# Recognition of shikimate kinase by a helical minibinder

Target, shikimate kinase from Fructilactobacillus: MEVVLIGFMGSGKTTVSRLLSAQMQLPVSDLDEVIVKAAGKSISGIFADHGETYFRELEQRELKGQLEQDGILATGGGTPINEENAQLLTEYAAPVILLDVEPETAYARIKNDLGRPLVSQLNQATMRQLKNSRNEQYYACADLIIHCDYLSPEEISQQIMKYLNKS

Starting binder, 84 residues: MEKVSEKEKEEFIEKFVELSDGLPDSIVLEFLEMFEYLEENNQEELRAIVNLVLAATEENKEEVLKELTKAAAAFQEFLKKLEQ

Predicted structure:
């Protein structure tokens, strides 16, 4: 991989990875989509049929395989949180880039994607605590951190390409 | 049936965050969507979900996640019926 994108849900990994793919003329992979294709079922279906442990093993296997490919990889927001996957990302020579957003920005973006108002204080607090619980692991994996709250996808991709050219 | 207190909500959040450690985004989003709806529309079912999560231990974590996933799947089927 030329670059790996990590970050919390709602950070814009999918949008930025597609933009980089077009700009760099590189293939793009989404790890969750690769897992779904390999299993022949949705991630919810994998959990229902086989459970969390099976999903973790499949995720680690597919991550290893993807890291050996050329292109741009976007991981799921939970991928770097699993210790085995964090080790693979930390030991991997290609750049790992964190797309970092405040929990409130992530919540707002997910709310728009669901097409429903999410106004619950419970969910806002849950998202905040979940993001905060993951920050240390995200930062430990990242070679570059981009604070994305007030940047366009184009500005983010430009910072990434500048970084990659300096490498 | 008693409503979920603010103290119970705080404890629920902490336990849910522990349960959600490293879970795929799609699974977590299904749970959050269900919590949102239940908080506004069904305090009885929210109580059941809170009790399930608060009962989680390291030994039964996988079973609790399976039950929570089943509840979220049933909720998604309920939402599909509402759109019809």
């Amino acid at each position: 991989m030329e670059v790996v994108l990590i970050g919390f849900m709602g950070s814009g990994k999918t949008t930025v990875s597609r933009l980089l793919s077009a700009q760099m003329q590189l293939p793009v992979s989404d790890l969750d989509e690769v897992i779904v294709k390999a299993a022949g079922k949705s991630i919810s279906g994998i959990f229902a049929d086989h459970g969390e442990t099976y999903f973790r093993e499949l995720e680690q296997r597919e991550l290893k395989g993807q890291l050996e490919q050329d292109g741009i990889l976007a991981t799921g927001g939970g991928t770097p949180i699993n210790e085995e996957n964090a080790q693979l990302l930390t030991e991997y020579a290609a750049p790992v880039i964190l797309l970092d957003v405040e929990p409130e920005t992530a919540y707002a973006r997910i709310k728009n994607d669901l097409g429903r108002p999410l106004v619950s204080q419970l969910n806002q607090a849950t998202m905040r605590q979940l993001k905060n619980s993951r920050n240390e692991q995200y930062y430990a994996c990242a070679d570059l951190i981009i604070h994305c709250d007030y940047l366009s996808p184009e500005e983010i991709s430009q910072q990434i390409m500048k970084y990659l050219n300096k490498s | 049936m008693e409503k979920v207190s603010e103290k119970e909500k705080e404890e629920f959040i902490e336990k849910f965050v522990e349960l959600s450690d490293g879970l795929p985004d799609s699974i977590v989003l299904e749970f959050l969507e269900m919590f949102e709806y239940l908080e506004e529309n069904n305090q009885e079912e929210l109580r059941a979900i809170v009790n399930l999560v608060l009962a989680a231990t390291e030994e039964n974590k996988e079973e609790v996640l399976k039950e929570l996933t089943k509840a979220a799947a049933a909720f998604q089927e309920f939402l599909k019926k509402l759109e019809q």

The site centred on the target loops bearing Met9 and Gly77. On one side lay Ile43, Ser44, Phe47 and Glu52, and on the other the stretch from Arg116 to Arg134. Each candidate carried substitutions in the binder, made on the best design so far. All structures and outcomes came from comparing computed models of the complex, and none was measured.

## The central loops and their surroundings

The first candidate changed aspartate 25 to phenylalanine. At the start of helix 2, Asp25 had touched target Met9 and hydrogen-bonded to the Gly77 backbone. Put simply, the substitution made the binder stick far less tightly in the prediction. The ring reached target Phe8, Met9 and Arg134, but these contacts apparently could not replace the lost polar interaction.

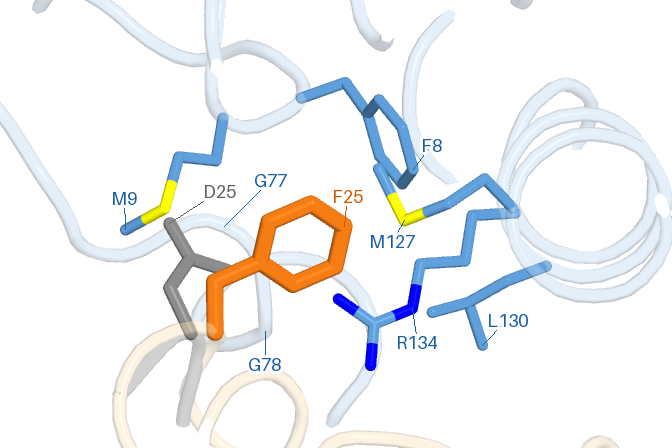
Aspartate 25 to phenylalanine near target Phe8, Met9, Gly77 and Arg134, with the old side chain gray, the new one orange and target residues blue. The close-ups each come from a single predicted structure, whose polar contacts are dashed; only those that persist from model to model count as bonds in the text.

Leucine 54 to glutamine altered a helix 3 position with no stable target contact. It was expected to leave binding about as it was. Glutamine found no partner either, which probably explained the tolerance.

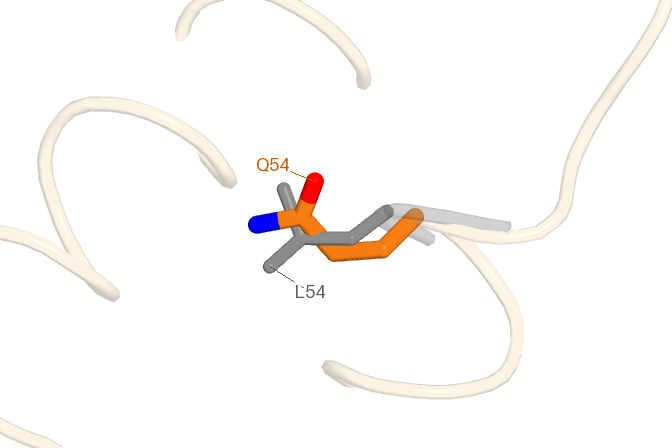
Leucine 54 to glutamine, with no target residue near enough to draw.

Valine 17 to tyrosine enlarged a helix 1 residue that had rested against target Gln129 and Leu130. The predicted affinity, set against the starting design, came out far behind. Tyrosine touched Gln129 and Ser133 instead, and binder Glu33 lost its salt bridge to target Arg116, suggesting that the bulky ring disturbed the binder's seating.

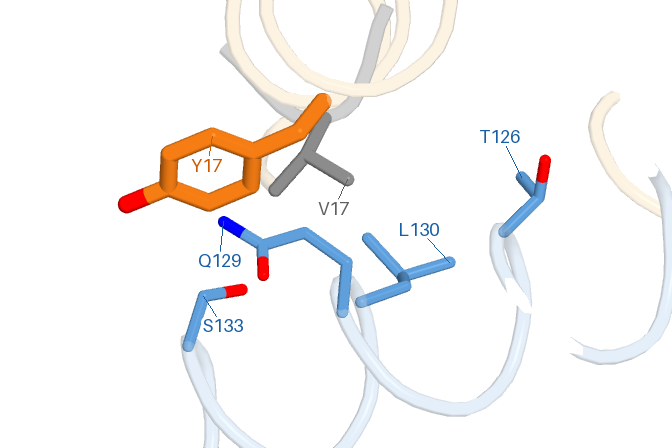
Valine 17 to tyrosine beside target Gln129, Leu130 and Ser133.

## The Ser44 and Leu130 flanks

One candidate combined isoleucine 27 to leucine, alanine 73 to isoleucine and leucine 79 to methionine. Ile27, in helix 2, had touched target Ile43, Ser44 and Phe47. In helix 4, Ala73 had no stable partner and Leu79 only grazed target Arg116. Should all three be adopted, the models indicated, the target would be held more tightly. Leu27 retained Ser44 and Phe47, Ile73 reached Ser44, and Met79 stayed marginal. Better packing around Ser44 was a plausible cause, though no substitution was tested alone. All three were carried forward.

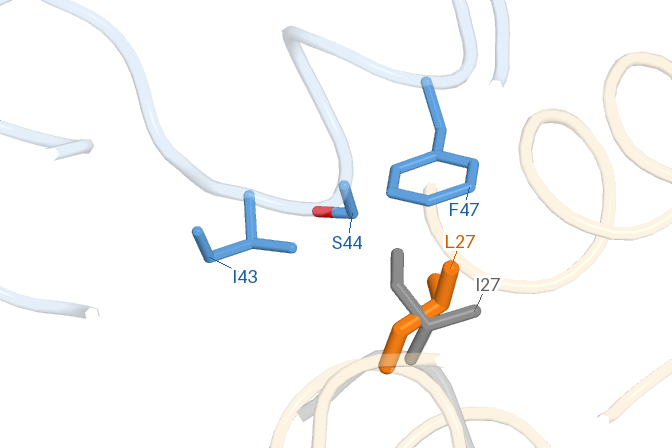
Isoleucine 27 to leucine beside target Ile43, Ser44 and Phe47.

Aspartate 21 to valine replaced a helix 1 residue that had only brushed target Glu52, Arg56 and Ile81. In short, it made the modelled binder stick more tightly. Valine nestled against target Ile81, Leu130 and Ser133, and its backbone hydrogen-bonded to Arg134 in place of the backbone of binder Ser20. This largely nonpolar patch probably suited valine better than a carboxylate. The substitution was kept.

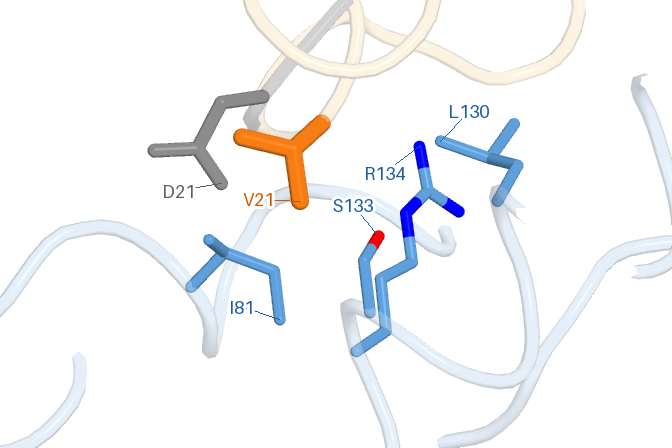
Aspartate 21 to valine among target Ile81, Leu130, Ser133 and Arg134.

## Helix 2 and the rim

Leucine 29 to proline affected a helix 2 residue lying against target Met9 and Ile110. It was expected to weaken binding. Proline kept both partners, but binder Asp25 lost its bonds to the target's Met9 backbone and Arg134, pairing with Lys13 instead. Lacking a backbone amide hydrogen, proline may have distorted the helix and shifted that aspartate.

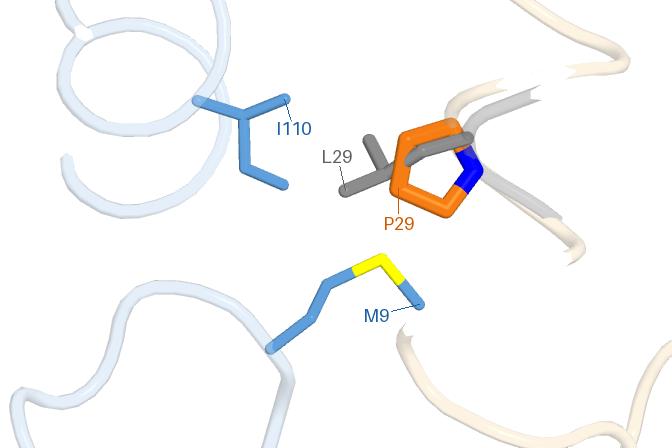
Leucine 29 to proline beside target Met9 and Ile110.

Lysine 66 to arginine preserved the charge of a helix 4 residue touching target Gly51. Its computed affinity came out about even with the best design so far, and it was not retained. Arginine hydrogen-bonded to the backbones of target Ala48 and Asp49, perhaps gaining little because water competes for such bonds at a rim.

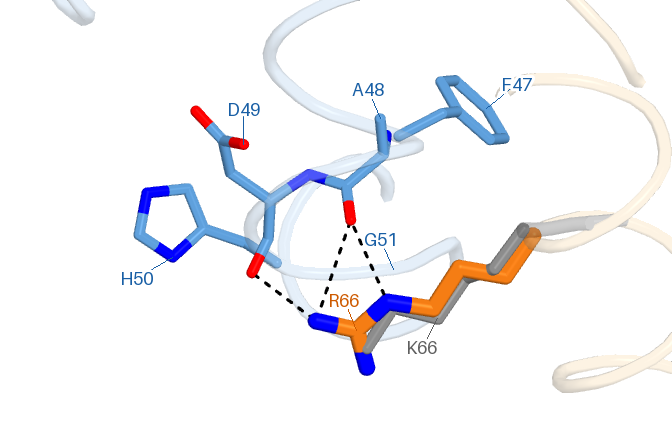
Lysine 66 to arginine near target Ala48, Asp49 and Gly51.

Glutamate 14 to methionine, leucine 27 to phenylalanine and leucine 65 to histidine came together. Glu14 had grazed target Gln129, Leu27 had touched Ser44 and Phe47, and Leu65 had leaned on Glu52. Were this set adopted, the target would be held more weakly, according to the prediction. Met14 had no stable partner, Phe27 kept the leucine's partners, and His65 met Phe47. Binder Glu33, Glu36 and Glu39 lost contacts, so the larger ring may have displaced helix 2, but the individual effects could not be separated.

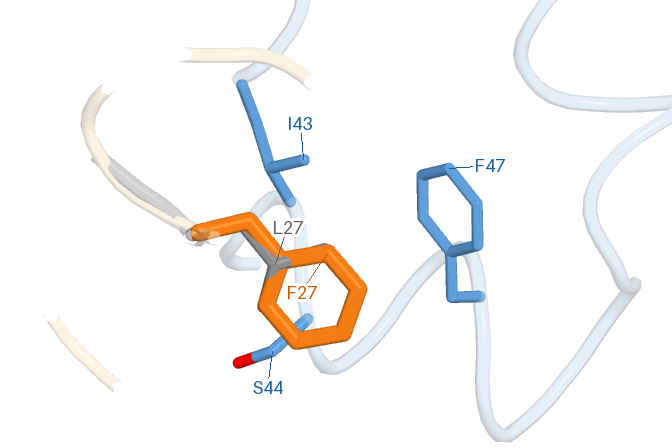
Leucine 27 to phenylalanine beside target Ile43, Ser44 and Phe47.

Glutamate 14 to lysine reversed the charge of the helix 1 residue skimming target Gln129. Put simply, the binder was predicted to stick much as before. Lysine was equally peripheral, so charge seemed to matter little here, and glutamate stayed.

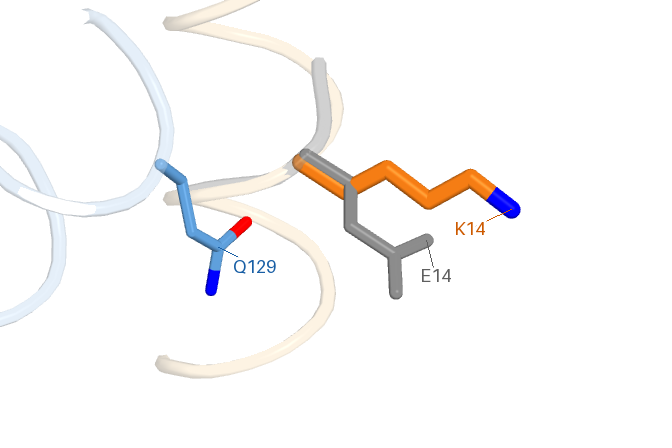
Glutamate 14 to lysine near target Gln129.

## The turn into helix 2

Another candidate joined phenylalanine 12 to tyrosine, aspartate 25 to leucine and valine 28 to methionine. Phe12 had touched target Leu122, and Val28 had spanned Met9 and Leu130. Asp25 by now bonded to the target's Met9 and Gly77 backbones and formed a salt bridge with Arg134. The combination was expected to weaken binding greatly. Tyr12 kept Leu122, Met28 kept only Leu130, and binder Val21 lost its packing. Leu25 lay against the loops without any polar bonds, a likely contributor that this candidate did not isolate.

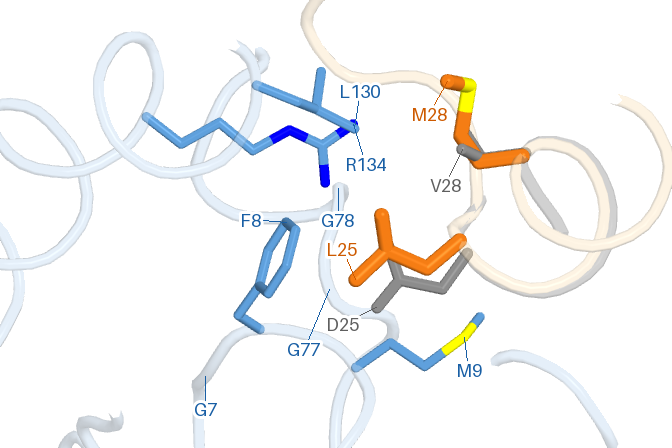
Aspartate 25 to leucine and valine 28 to methionine near target Met9, Gly77, Leu130 and Arg134.

Proline 24 to alanine accompanied aspartate 25 to glutamate and glutamate 83 to aspartate. Pro24 had fitted against target Ile43, Phe47 and Phe55, Asp25 had held its polar network, and Glu83 had paired with target Arg116. Predicted affinity fell far behind that of the best design so far. Ala24 retained only Phe55, and Asp83 lost the salt bridge. Glu25 kept the Gly77 bond and paired with target Lys13, but gave up the bonds to Met9 and Arg134. Both charges were preserved, so altered reach and reduced packing were plausible causes.

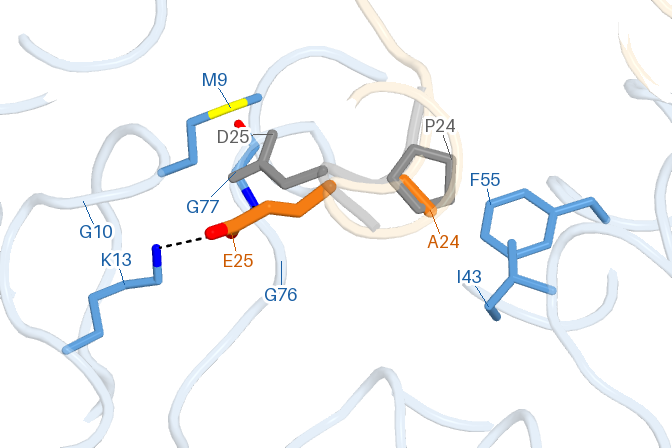
Aspartate 25 to glutamate and proline 24 to alanine near target Met9, Lys13, Ile43, Phe55 and Gly77.

## Around target Phe47 and Glu52

Leucine 23 to phenylalanine, leucine 65 to alanine and isoleucine 73 to leucine changed side chains that had touched target Phe47, Glu52 and Ser44, respectively. Should these be adopted, the modelled target would be held about equally tightly. Phe23 added contact with Glu52 as Ala65 lost it, and Leu73 stayed on Ser44. Gain and loss may have cancelled, and the set was not kept.

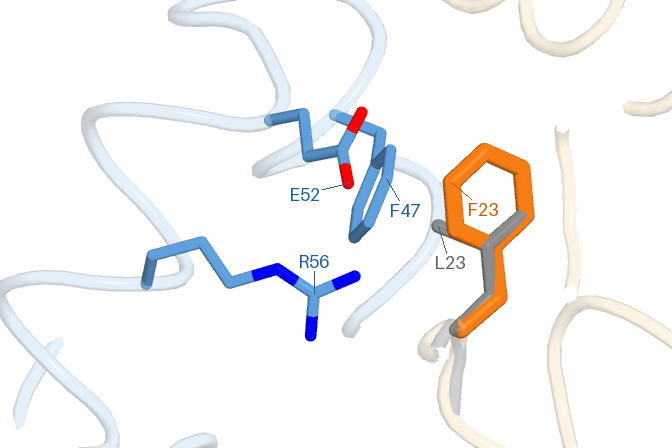
Leucine 23 to phenylalanine beside target Phe47, Glu52 and Arg56.

Glutamate 62 to asparagine shortened a helix 4 residue that had touched target Gly51 and hydrogen-bonded to Thr53 and the Glu52 backbone. Binding was expected to remain about the same. Asparagine only brushed Glu52 and Thr53, suggesting that the original bonds brought little net benefit. Glutamate remained.

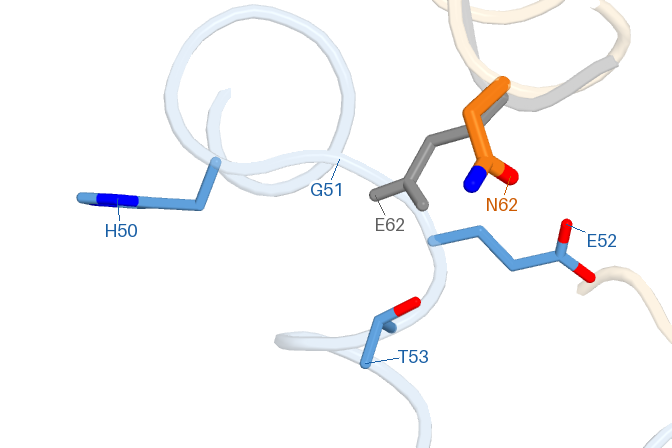
Glutamate 62 to asparagine near target Gly51, Glu52 and Thr53.

Leucine 65 to lysine put a positive charge where leucine had met target Glu52. The predicted affinity came out roughly level with the best design so far, which kept its leucine. Lysine formed a salt bridge with Glu52, possibly offset by the cost of stripping water from both charges.

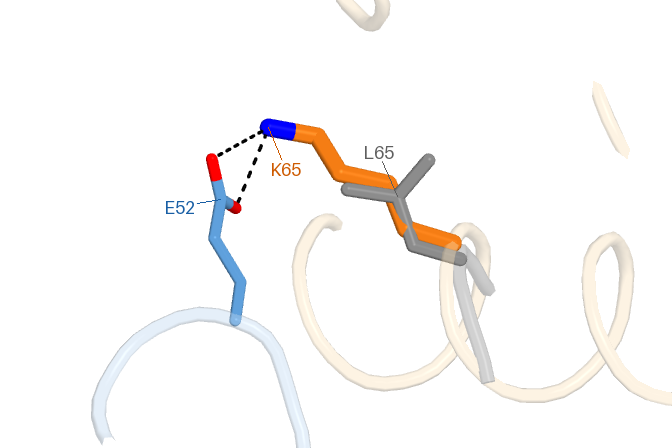
Leucine 65 to lysine beside target Glu52.

Leucine 23 to asparagine was combined with aspartate 25 to isoleucine and glutamate 33 to tyrosine. Leu23 had rested on target Phe47, Asp25 had bonded to Met9, Gly77 and Arg134, and Glu33 had touched Leu114. Were these adopted, the predicted hold on the target would be far weaker. Asn23 gained a hydrogen bond to target Arg56, and Tyr33 extended to Arg116 and Leu118, but Ile25 made no polar bonds. That loss probably contributed, as every candidate lacking Asp25 had fared similarly.

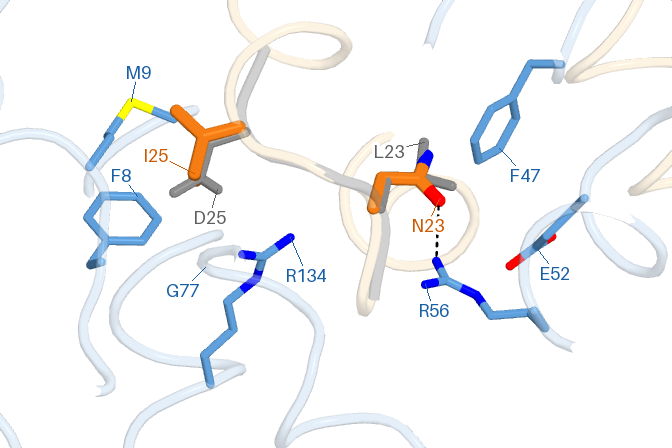
Aspartate 25 to isoleucine and leucine 23 to asparagine near target Met9, Phe47, Arg56, Gly77 and Arg134.

Serine 20 to alanine came with glutamate 40 to lysine and glutamate 62 to aspartate. Ser20 had skimmed target Leu130 and Arg134, Glu40 had no stable partner, and Glu62 had bonded to target Glu52 and Thr53. In short, the set left the binder sticking much as before in the models, and was not retained. Ala20 stayed marginal and Lys40 unengaged, while Asp62 lost the hydrogen bonds and sat near the like charge of Glu52. Position 62 again appeared tolerant.

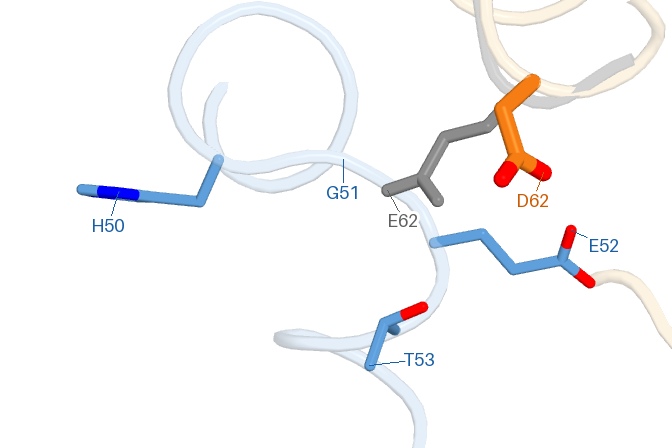
Glutamate 62 to aspartate near target Gly51, Glu52 and Thr53.

## The whole interface

The best design overall carried aspartate 21 to valine, isoleucine 27 to leucine, alanine 73 to isoleucine and leucine 79 to methionine. It was predicted to bind far better than the start, with a confidently modelled interface.

Its sequence was: MEKVSEKEKEEFIEKFVELSVGLPDSLVLEFLEMFEYLEENNQEELRAIVNLVLAATEENKEEVLKELTKAAIAFQEFMKKLEQ

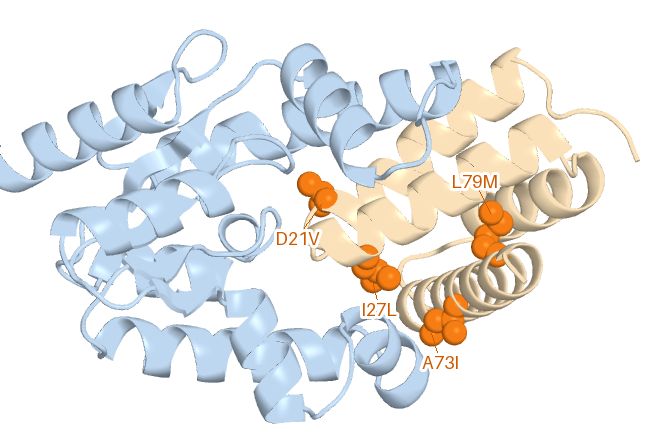
The final complex, with the target pale blue, the binder pale orange and side chains differing from the start as orange spheres.

The predictions favored a polar anchor surrounded by closely fitted nonpolar residues. Binder Asp25 supplied the anchor, engaging target Arg134 and the Met9 and Gly77 backbones. Compact valines at binder positions 17 and 21 suited the target's Leu130 flank, while Pro24, Leu27 and Ile73 covered its Ser44 and Phe47 flank, although these three were tested only in combinations. Binder Leu32 and Glu36 also made extensive contacts but were never varied.

The models disfavored every candidate that replaced Asp25, as well as tyrosine at position 17 and proline at position 29. Binder positions 14, 54, 62, 65 and 66 tolerated the single substitutions tried, but extra hydrogen bonds or a salt bridge at the rim brought no clear predicted gain.